Design review of a nanobody against a DUF4440 protein

An aspartate on a helix, set beside a tyrosine and a methionine, is the most distinctive residue of this site on a DUF4440 domain-containing protein from Actinacidiphila. The binder was a nanobody of 122 residues. All structures and binding effects described here were computed, and none was measured.

Target sequence: MGMDQVALEAALHDAEQRLQAAVRAGDAQELDRLLDDRVIYTGPDGSTMTKEEDLGAHRSRALAVEVFDQQDLHVTVVDSTGITRVLARLEGTAGGHPFKARLRYTRTWIHADGSWRVLAAHASAVPDLG

Starting nanobody: QVQLVESGGGSAQPGGSLRLSCAVSGSLLNLSAIGWFRQAPGKQRELVARIRKKSGIINYADSVKGRFTISRDNGWNTVYLQSNSLKPEDSAVYYCNVKLFYGSISIGFDYWGQGTQVTVSS

A model of the two together, with the target as the first chain:
């Protein structure tokens, strides 16, 4: 176990919470700090997106997230690599259209210069169960 | 708001050709894919051809491979569907489609034009 494993795990947990808050706030400046410049997002339909395109959606208000409720958060840290998995329920407006979604995110993070930054993210749709 | 206007539909004889165009306006910063779908009476809307912006990968429905070609201008403001060797089975309303993808939530959203009719005589 690396030195201060518990602290790194707690910091990653907190970084995930800061990411949620930044997305809800449309805070492109905070997102810029939480995202590695090389980040790639991949969605359930195979679409991909880069950091600058994602920040642009927030700056232009093309995306507004009103509900971002996380649960079932798991963090794993191996050396400087972090993995978060989280179930999220989202509501908001995208491209002028309301949306609701339930997704499970897997994010890969890198720890460098005293902080965690997202390097990759993927989401899978979660079907409702009765 | 992204807006899409199709043109180039009409009537054709079997074996003939039509070229469909779609004029796209609005912000395309988050554009993930652009393409064409079609819907015949009593059927579900189906993919005809799609270009993924990042990779350049093009997908065609099996029923149109070798006969239809999708293309676009450099600015992604116009997408085309060159429809050759037309068959009566190609008769449908053809819809231009744009998918915008928002990385922070990892969700894509589809936007549609009004459609243009293609009718191939039997």

Numbering runs sequentially along each chain and follows no antibody scheme. In the starting design, the first lead, that aspartate, target Asp54, hydrogen-bonded to binder Gly103 and Ser104 in CDR3. The same loop laid Phe101 on the target's strands and gathered Ile105, Ile107 and Phe109 around target Phe99. CDR1 and CDR2 added mostly polar contacts.

With Leu29 to Asp in CDR1 and Tyr102 to Ala in CDR3, the binder was predicted to fall far short of the current lead. Leu29 had rested on target Gly56, and Tyr102 on target Ala57, Ala62, Leu63 and Ala94. The mutant could not be placed reliably. Stripping a ring from that nonpolar patch was a plausible cost, but the new charge may also have hurt.

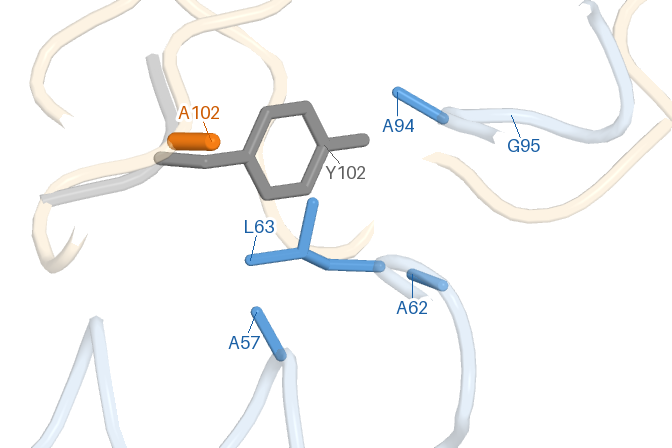
Binder Tyr102 to Ala, with the old side chain gray, the new one orange, and target residues including Ala57, Ala62, Leu63 and Ala94 blue. Dashes in these pictures mark polar contacts in a single prediction; some don't hold up in repeat predictions, and the text doesn't count them.

For binder Gly103 to Ala, the computed difference in binding was essentially none. Glycine's backbone hydrogen bond to target Asp54 gave way to packing against target Tyr41, Met49 and Asp54. Binder Phe101 lost part of its strand contact, while binder Tyr111 gained hydrogen bonds to target Gly95 and His97. Gains and losses apparently balanced, and glycine stayed.

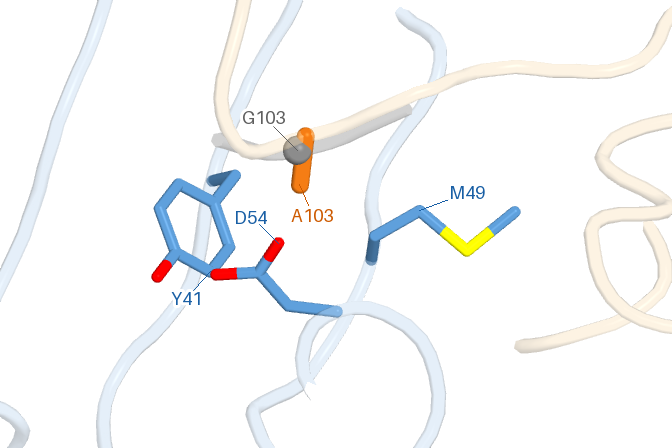
Binder Gly103 to Ala beside target Tyr41, Met49 and Asp54.

Binder Leu29 to Phe and Gly103 to Asn were evaluated together, and the prediction was strongly unfavorable. No dependable pose showed what became of their respective contacts with target Gly56 and Asp54. Both changes added bulk, so crowding at either position was possible. Neither was kept.

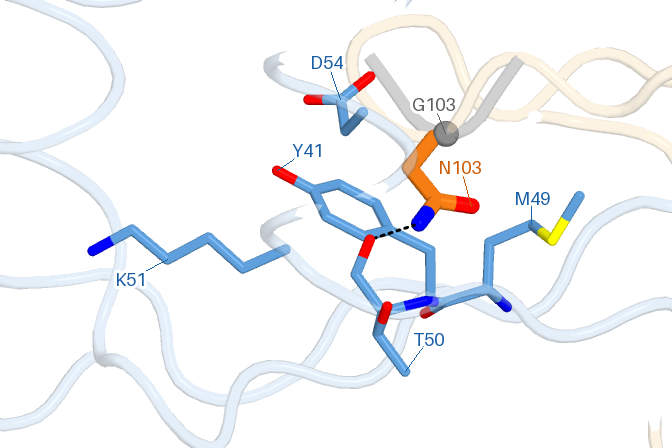
Binder Gly103 to Asn near target Tyr41, Met49, Lys51 and Asp54.

Changing binder Ser106 to Thr basically left predicted binding as it was. This CDR3 serine had only grazed the target, whereas threonine, with its extra methyl, lay against target Thr42, Tyr105, His122 and Ala123. The binder's N-terminus also reached target Gly95 and Gly96. However, binder Asn30 lost its hydrogen bond to target Glu53 and binder Ile107 left target Phe99, perhaps cancelling the gain. The current lead stood.

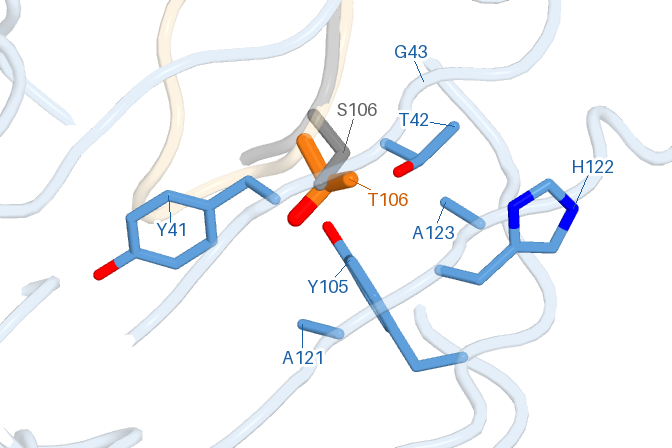
Binder Ser106 to Thr with target Thr42, Tyr105, His122 and Ala123.

When Gly103 to Asn and Phe109 to Ile were introduced into CDR3, binding was predicted to weaken sharply, and the pair was dropped. Phe109 had covered target Ala94 and Phe99, but the mutant's placement was too uncertain to read. Asn103 had now appeared in two poor mutants, suggesting limited room near target Asp54, although each carried a second change.

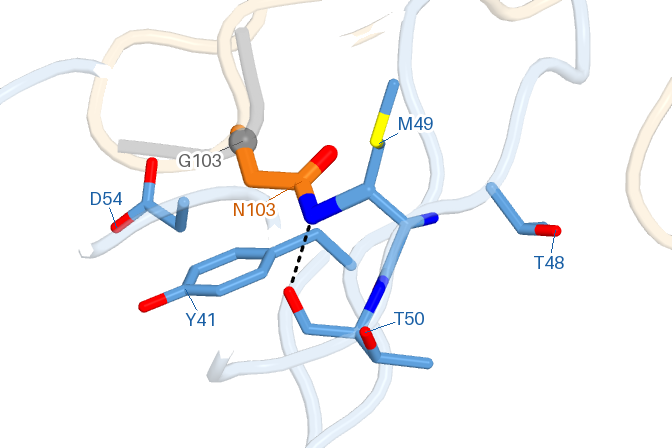
Binder Gly103 to Asn near target Tyr41, Thr48, Met49 and Asp54.

The modelled effect of binder Tyr102 to Phe with Ser106 to Asn was positive, and this mutant became the current lead. Phenylalanine kept the contacts with target Ala57, Ala62, Leu63 and Ala94, so the hydroxyl seemed dispensable. Asn106 hydrogen-bonded to the backbone of target Thr42 and packed against target Tyr105, His122 and Ala123, and the binder's N-terminus engaged target Gly95 and Gly96. Threonine had given similar packing and N-terminal contacts without benefit, which pointed to the new Thr42 bond or the less polar ring, though neither was isolated.

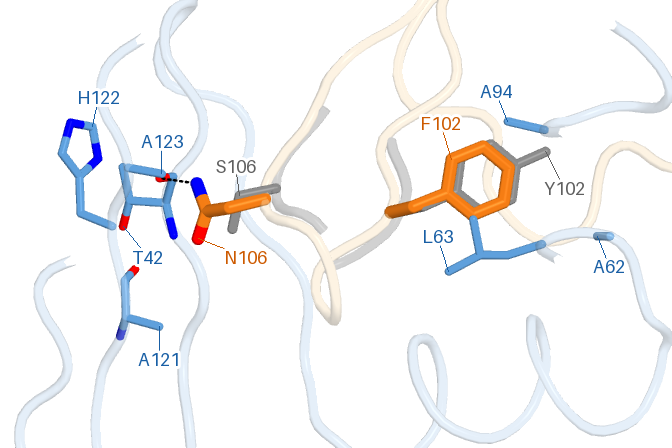
Binder Tyr102 to Phe and Ser106 to Asn with target Thr42, Leu63, Ala94 and His122.

Carrying Lys54 to Tyr in CDR2 and Phe101 to Tyr in CDR3, the binder was expected to underperform the current lead badly. Lys54 had formed a salt bridge with target Glu53, and Phe101 had spanned target Tyr41 through Gly43 and Ser47 through Met49. No credible pose emerged. The lost charge or a hydroxyl forced into a snug site could have been responsible, and both changes were discarded.

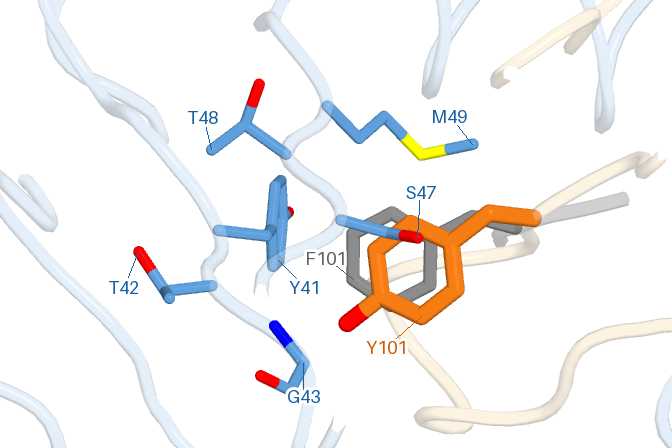
Binder Phe101 to Tyr with target Tyr41, Gly43, Ser47 and Met49.

Binder Ile105 to Val registered about the same predicted binding. Valine held the backbone hydrogen bond to target Tyr105 and the packing with target Leu63 and Leu90 but, being a carbon shorter, no longer reached target Phe99. That contact seemed to matter little. The current lead retained isoleucine.

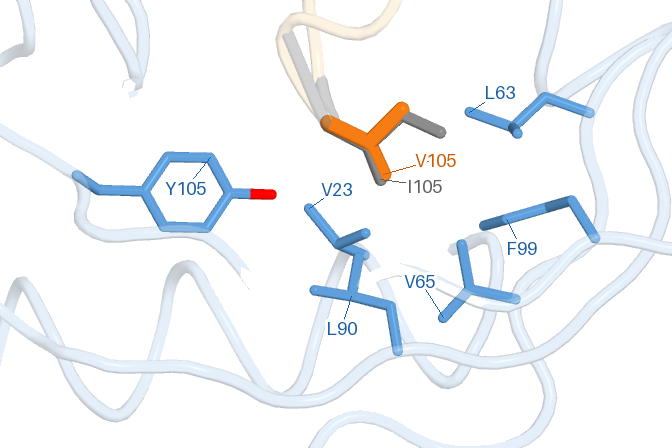
Binder Ile105 to Val among target Leu63, Leu90, Phe99 and Tyr105.

The computed verdict on Lys99 to Arg with Gly108 to Leu, both in CDR3, was favorable, and both were carried forward. In the current lead, binder Lys99 had merely rested against target Asp45, and arginine restored the salt bridge seen at the start. Leu108 covered target Pro44 and Asp45, where glycine had made no lasting contact. Charge pairing, added burial or both may have improved the hold on this target loop.

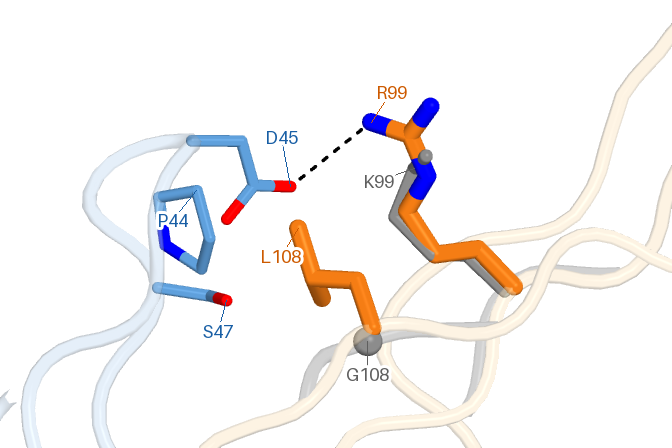
Binder Gly108 to Leu and Lys99 to Arg beside target Pro44, Asp45 and Ser47.

What binder Asn30 to Arg and Phe109 to Trp did was greatly reduce predicted binding, so neither was adopted. In CDR1, arginine leaned on target Ala57, which asparagine had only brushed. Tryptophan kept target Ala94 and Phe99 and added His97, while binder Gln1 lost its hold on target Gly96 and His97. The larger ring may have displaced the N-terminus, though arginine could not be cleared.

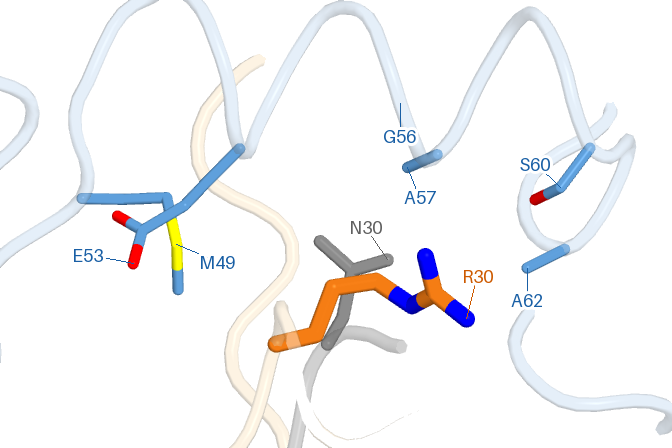
Binder Asn30 to Arg near target Met49, Glu53, Ala57 and Ala62.

Once Asn30 to Gly was introduced into the binder, modelled binding improved, making this the current lead. Asparagine had skimmed target Met49, Glu53, Ala57 and Ala62, and glycine skimmed only Met49. Binder Leu29 settled on target Ala62, while binder Ser104 lost its packing with target His58. Removing a little-used side chain may have let CDR1 sit more comfortably.

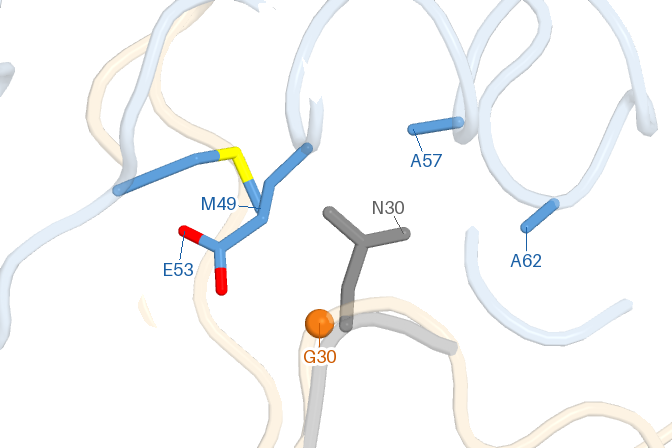
Binder Asn30 to Gly near target Met49, Glu53, Ala57 and Ala62.

The predicted effect of binder Gly103 to His with Phe109 to Met was strongly negative. Where glycine had made only glancing contact, histidine pressed on target Tyr41, Thr42 and Ser47 through Met49 and hydrogen-bonded to Ser47. Methionine kept target Ala94 but lost Phe99, and binder Val2 left target Gly95. Histidine may have competed with binder Phe101 for the same surface, or the missing ring at 109 may have been costly. The pair was rejected.

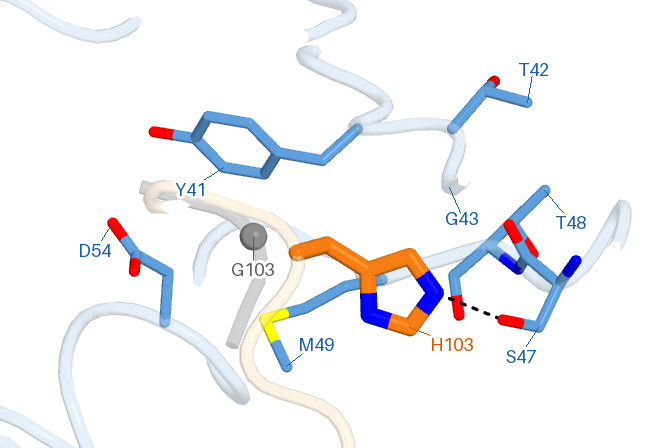
Binder Gly103 to His with target Tyr41, Thr42, Ser47 and Met49.

With Ile105 to Val and Asn106 to Gly in place, the binder was predicted to match the current lead, which stayed. Valine again fell short of target Phe99, and glycine gave up the bond to target Thr42 and the packing with target His122 and Ala123. The contacts did not explain why this cost so little, but the asparagine appeared dispensable here.

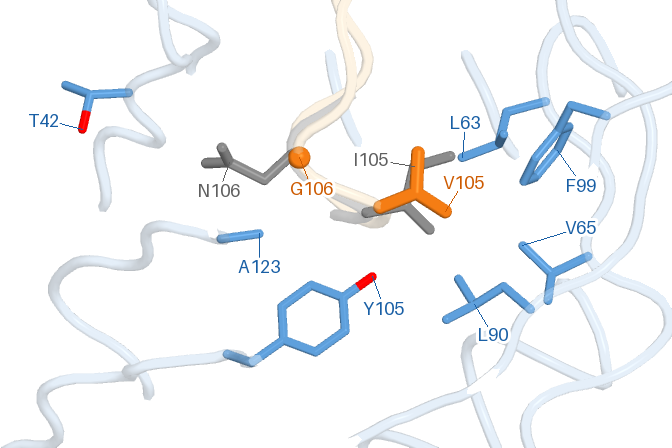
Binder Ile105 to Val and Asn106 to Gly with target Thr42, Leu63, Phe99 and Ala123.

For binder Ser55 to Thr with Phe109 to Val, computed binding showed a large decrease, and neither change was kept. Position 55, in CDR2, made no stable contact in either form. Valine traded target Ala94 and Phe99 for His97, and the binder's N-terminus lost contacts with target Gly95 through His97, making position 109 the likelier cause.

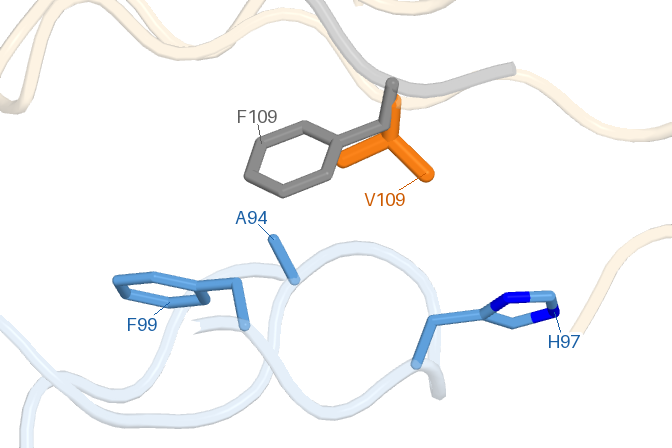
Binder Phe109 to Val beside target Ala94, His97 and Phe99.

Binder Asn106 to Gly and Phe109 to Val were assessed together, and the prediction was neutral, leaving the current lead in place. Glycine lost the bond to target Thr42, valine touched target Ala94 and His97 but not Phe99, and some N-terminal contacts went. Meanwhile binder Leu29 gained target Gly56 and Ala57, and binder Phe102 gained target Gly95. A more flexible CDR3 may have allowed a compensating fit.

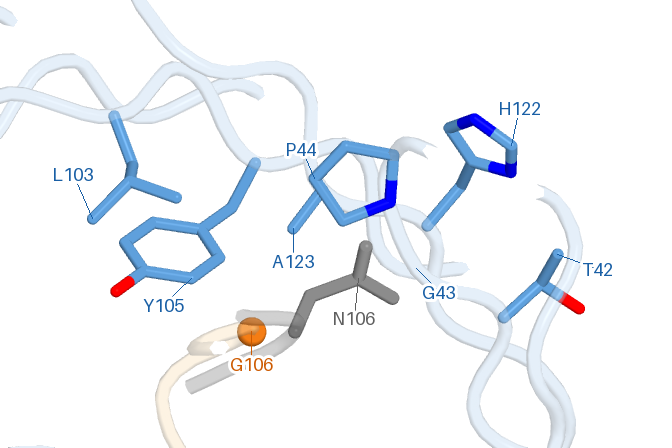
Binder Asn106 to Gly near target Thr42, Pro44, Tyr105 and Ala123.

Changing binder Phe101 to Ile and Phe109 to Val cut predicted binding severely, and the mutant was set aside. Isoleucine retained target Gly43, Ser47 and Thr48 but lost Tyr41, Thr42 and Met49. Valine again missed target Phe99, and the binder's N-terminus loosened. Branched side chains probably covered these surfaces less well than flat rings, though the share due to each change was unknown.

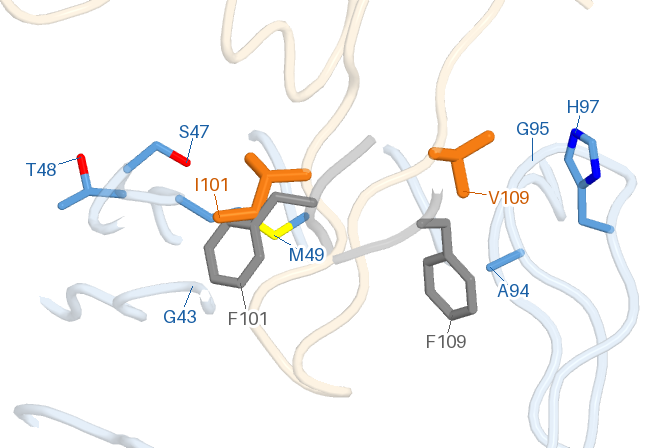
Binder Phe101 to Ile and Phe109 to Val with target Gly43, Ser47, Ala94 and His97.

When Phe109 to Val alone was introduced into the binder, binding was predicted to weaken greatly, so phenylalanine stayed. Valine left target Ala94 and Phe99 for His97, and binder Gln1 and Val2 lost contacts with target Gly95 through His97. This change was therefore enough to do harm, and Gly106 had apparently offset it earlier. Binder Leu29 gained target Gly56 and Ala57 here too, so those contacts did not explain that rescue.

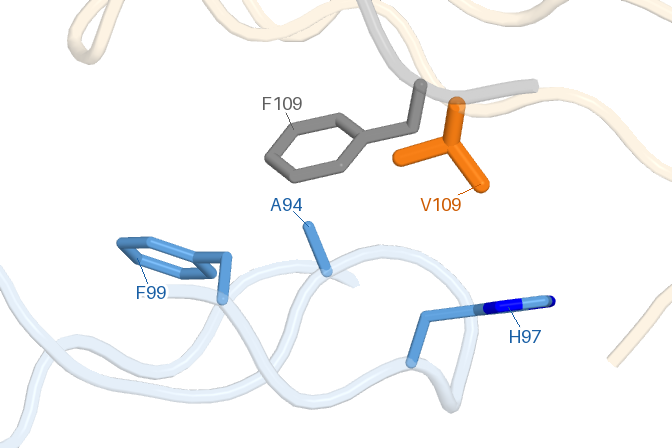
Binder Phe109 to Val with target Ala94, His97 and Phe99.

The best design combined Asn30 to Gly, Lys99 to Arg, Tyr102 to Phe, Ser106 to Asn and Gly108 to Leu. It was predicted to bind far better than the start, with a confidently modelled interface.

Final nanobody: QVQLVESGGGSAQPGGSLRLSCAVSGSLLGLSAIGWFRQAPGKQRELVARIRKKSGIINYADSVKGRFTISRDNGWNTVYLQSNSLKPEDSAVYYCNVRLFFGSINILFDYWGQGTQVTVSS

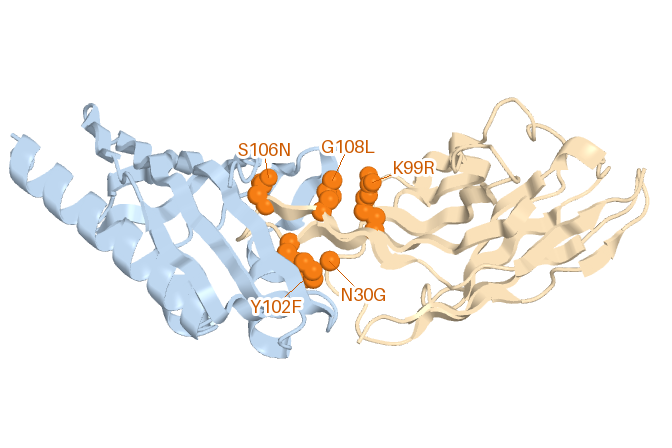
The whole final complex, with the target pale blue, the binder pale orange and the side chains that differ from the start as orange spheres.

Overall, the predictions favored a largely hydrophobic CDR3, with binder Phe101 on the strands around target Tyr41 and Met49, binder Phe102 on the patch around target Leu63, and binder Phe109 on target Ala94 and Phe99. Binder position 105 accepted isoleucine or valine, and binder Ile107 covered target Phe99 and Leu103. They also favored binder Arg99 and Leu108 as a pair at target Asp45, and glycine at binder position 30. Polar links from binder Ser104 to target Asp54 and His58, and from binder Lys54 to target Glu53, were present in the best design but never tested alone, while binder position 106 tolerated several small residues.

The predictions argued against replacing binder Phe109, a loss tolerated only with valine there and glycine at 106. Less firmly, because the evidence came from paired changes, they disfavored residues larger than alanine at binder position 103, replacing Phe101, and removing the ring at 102.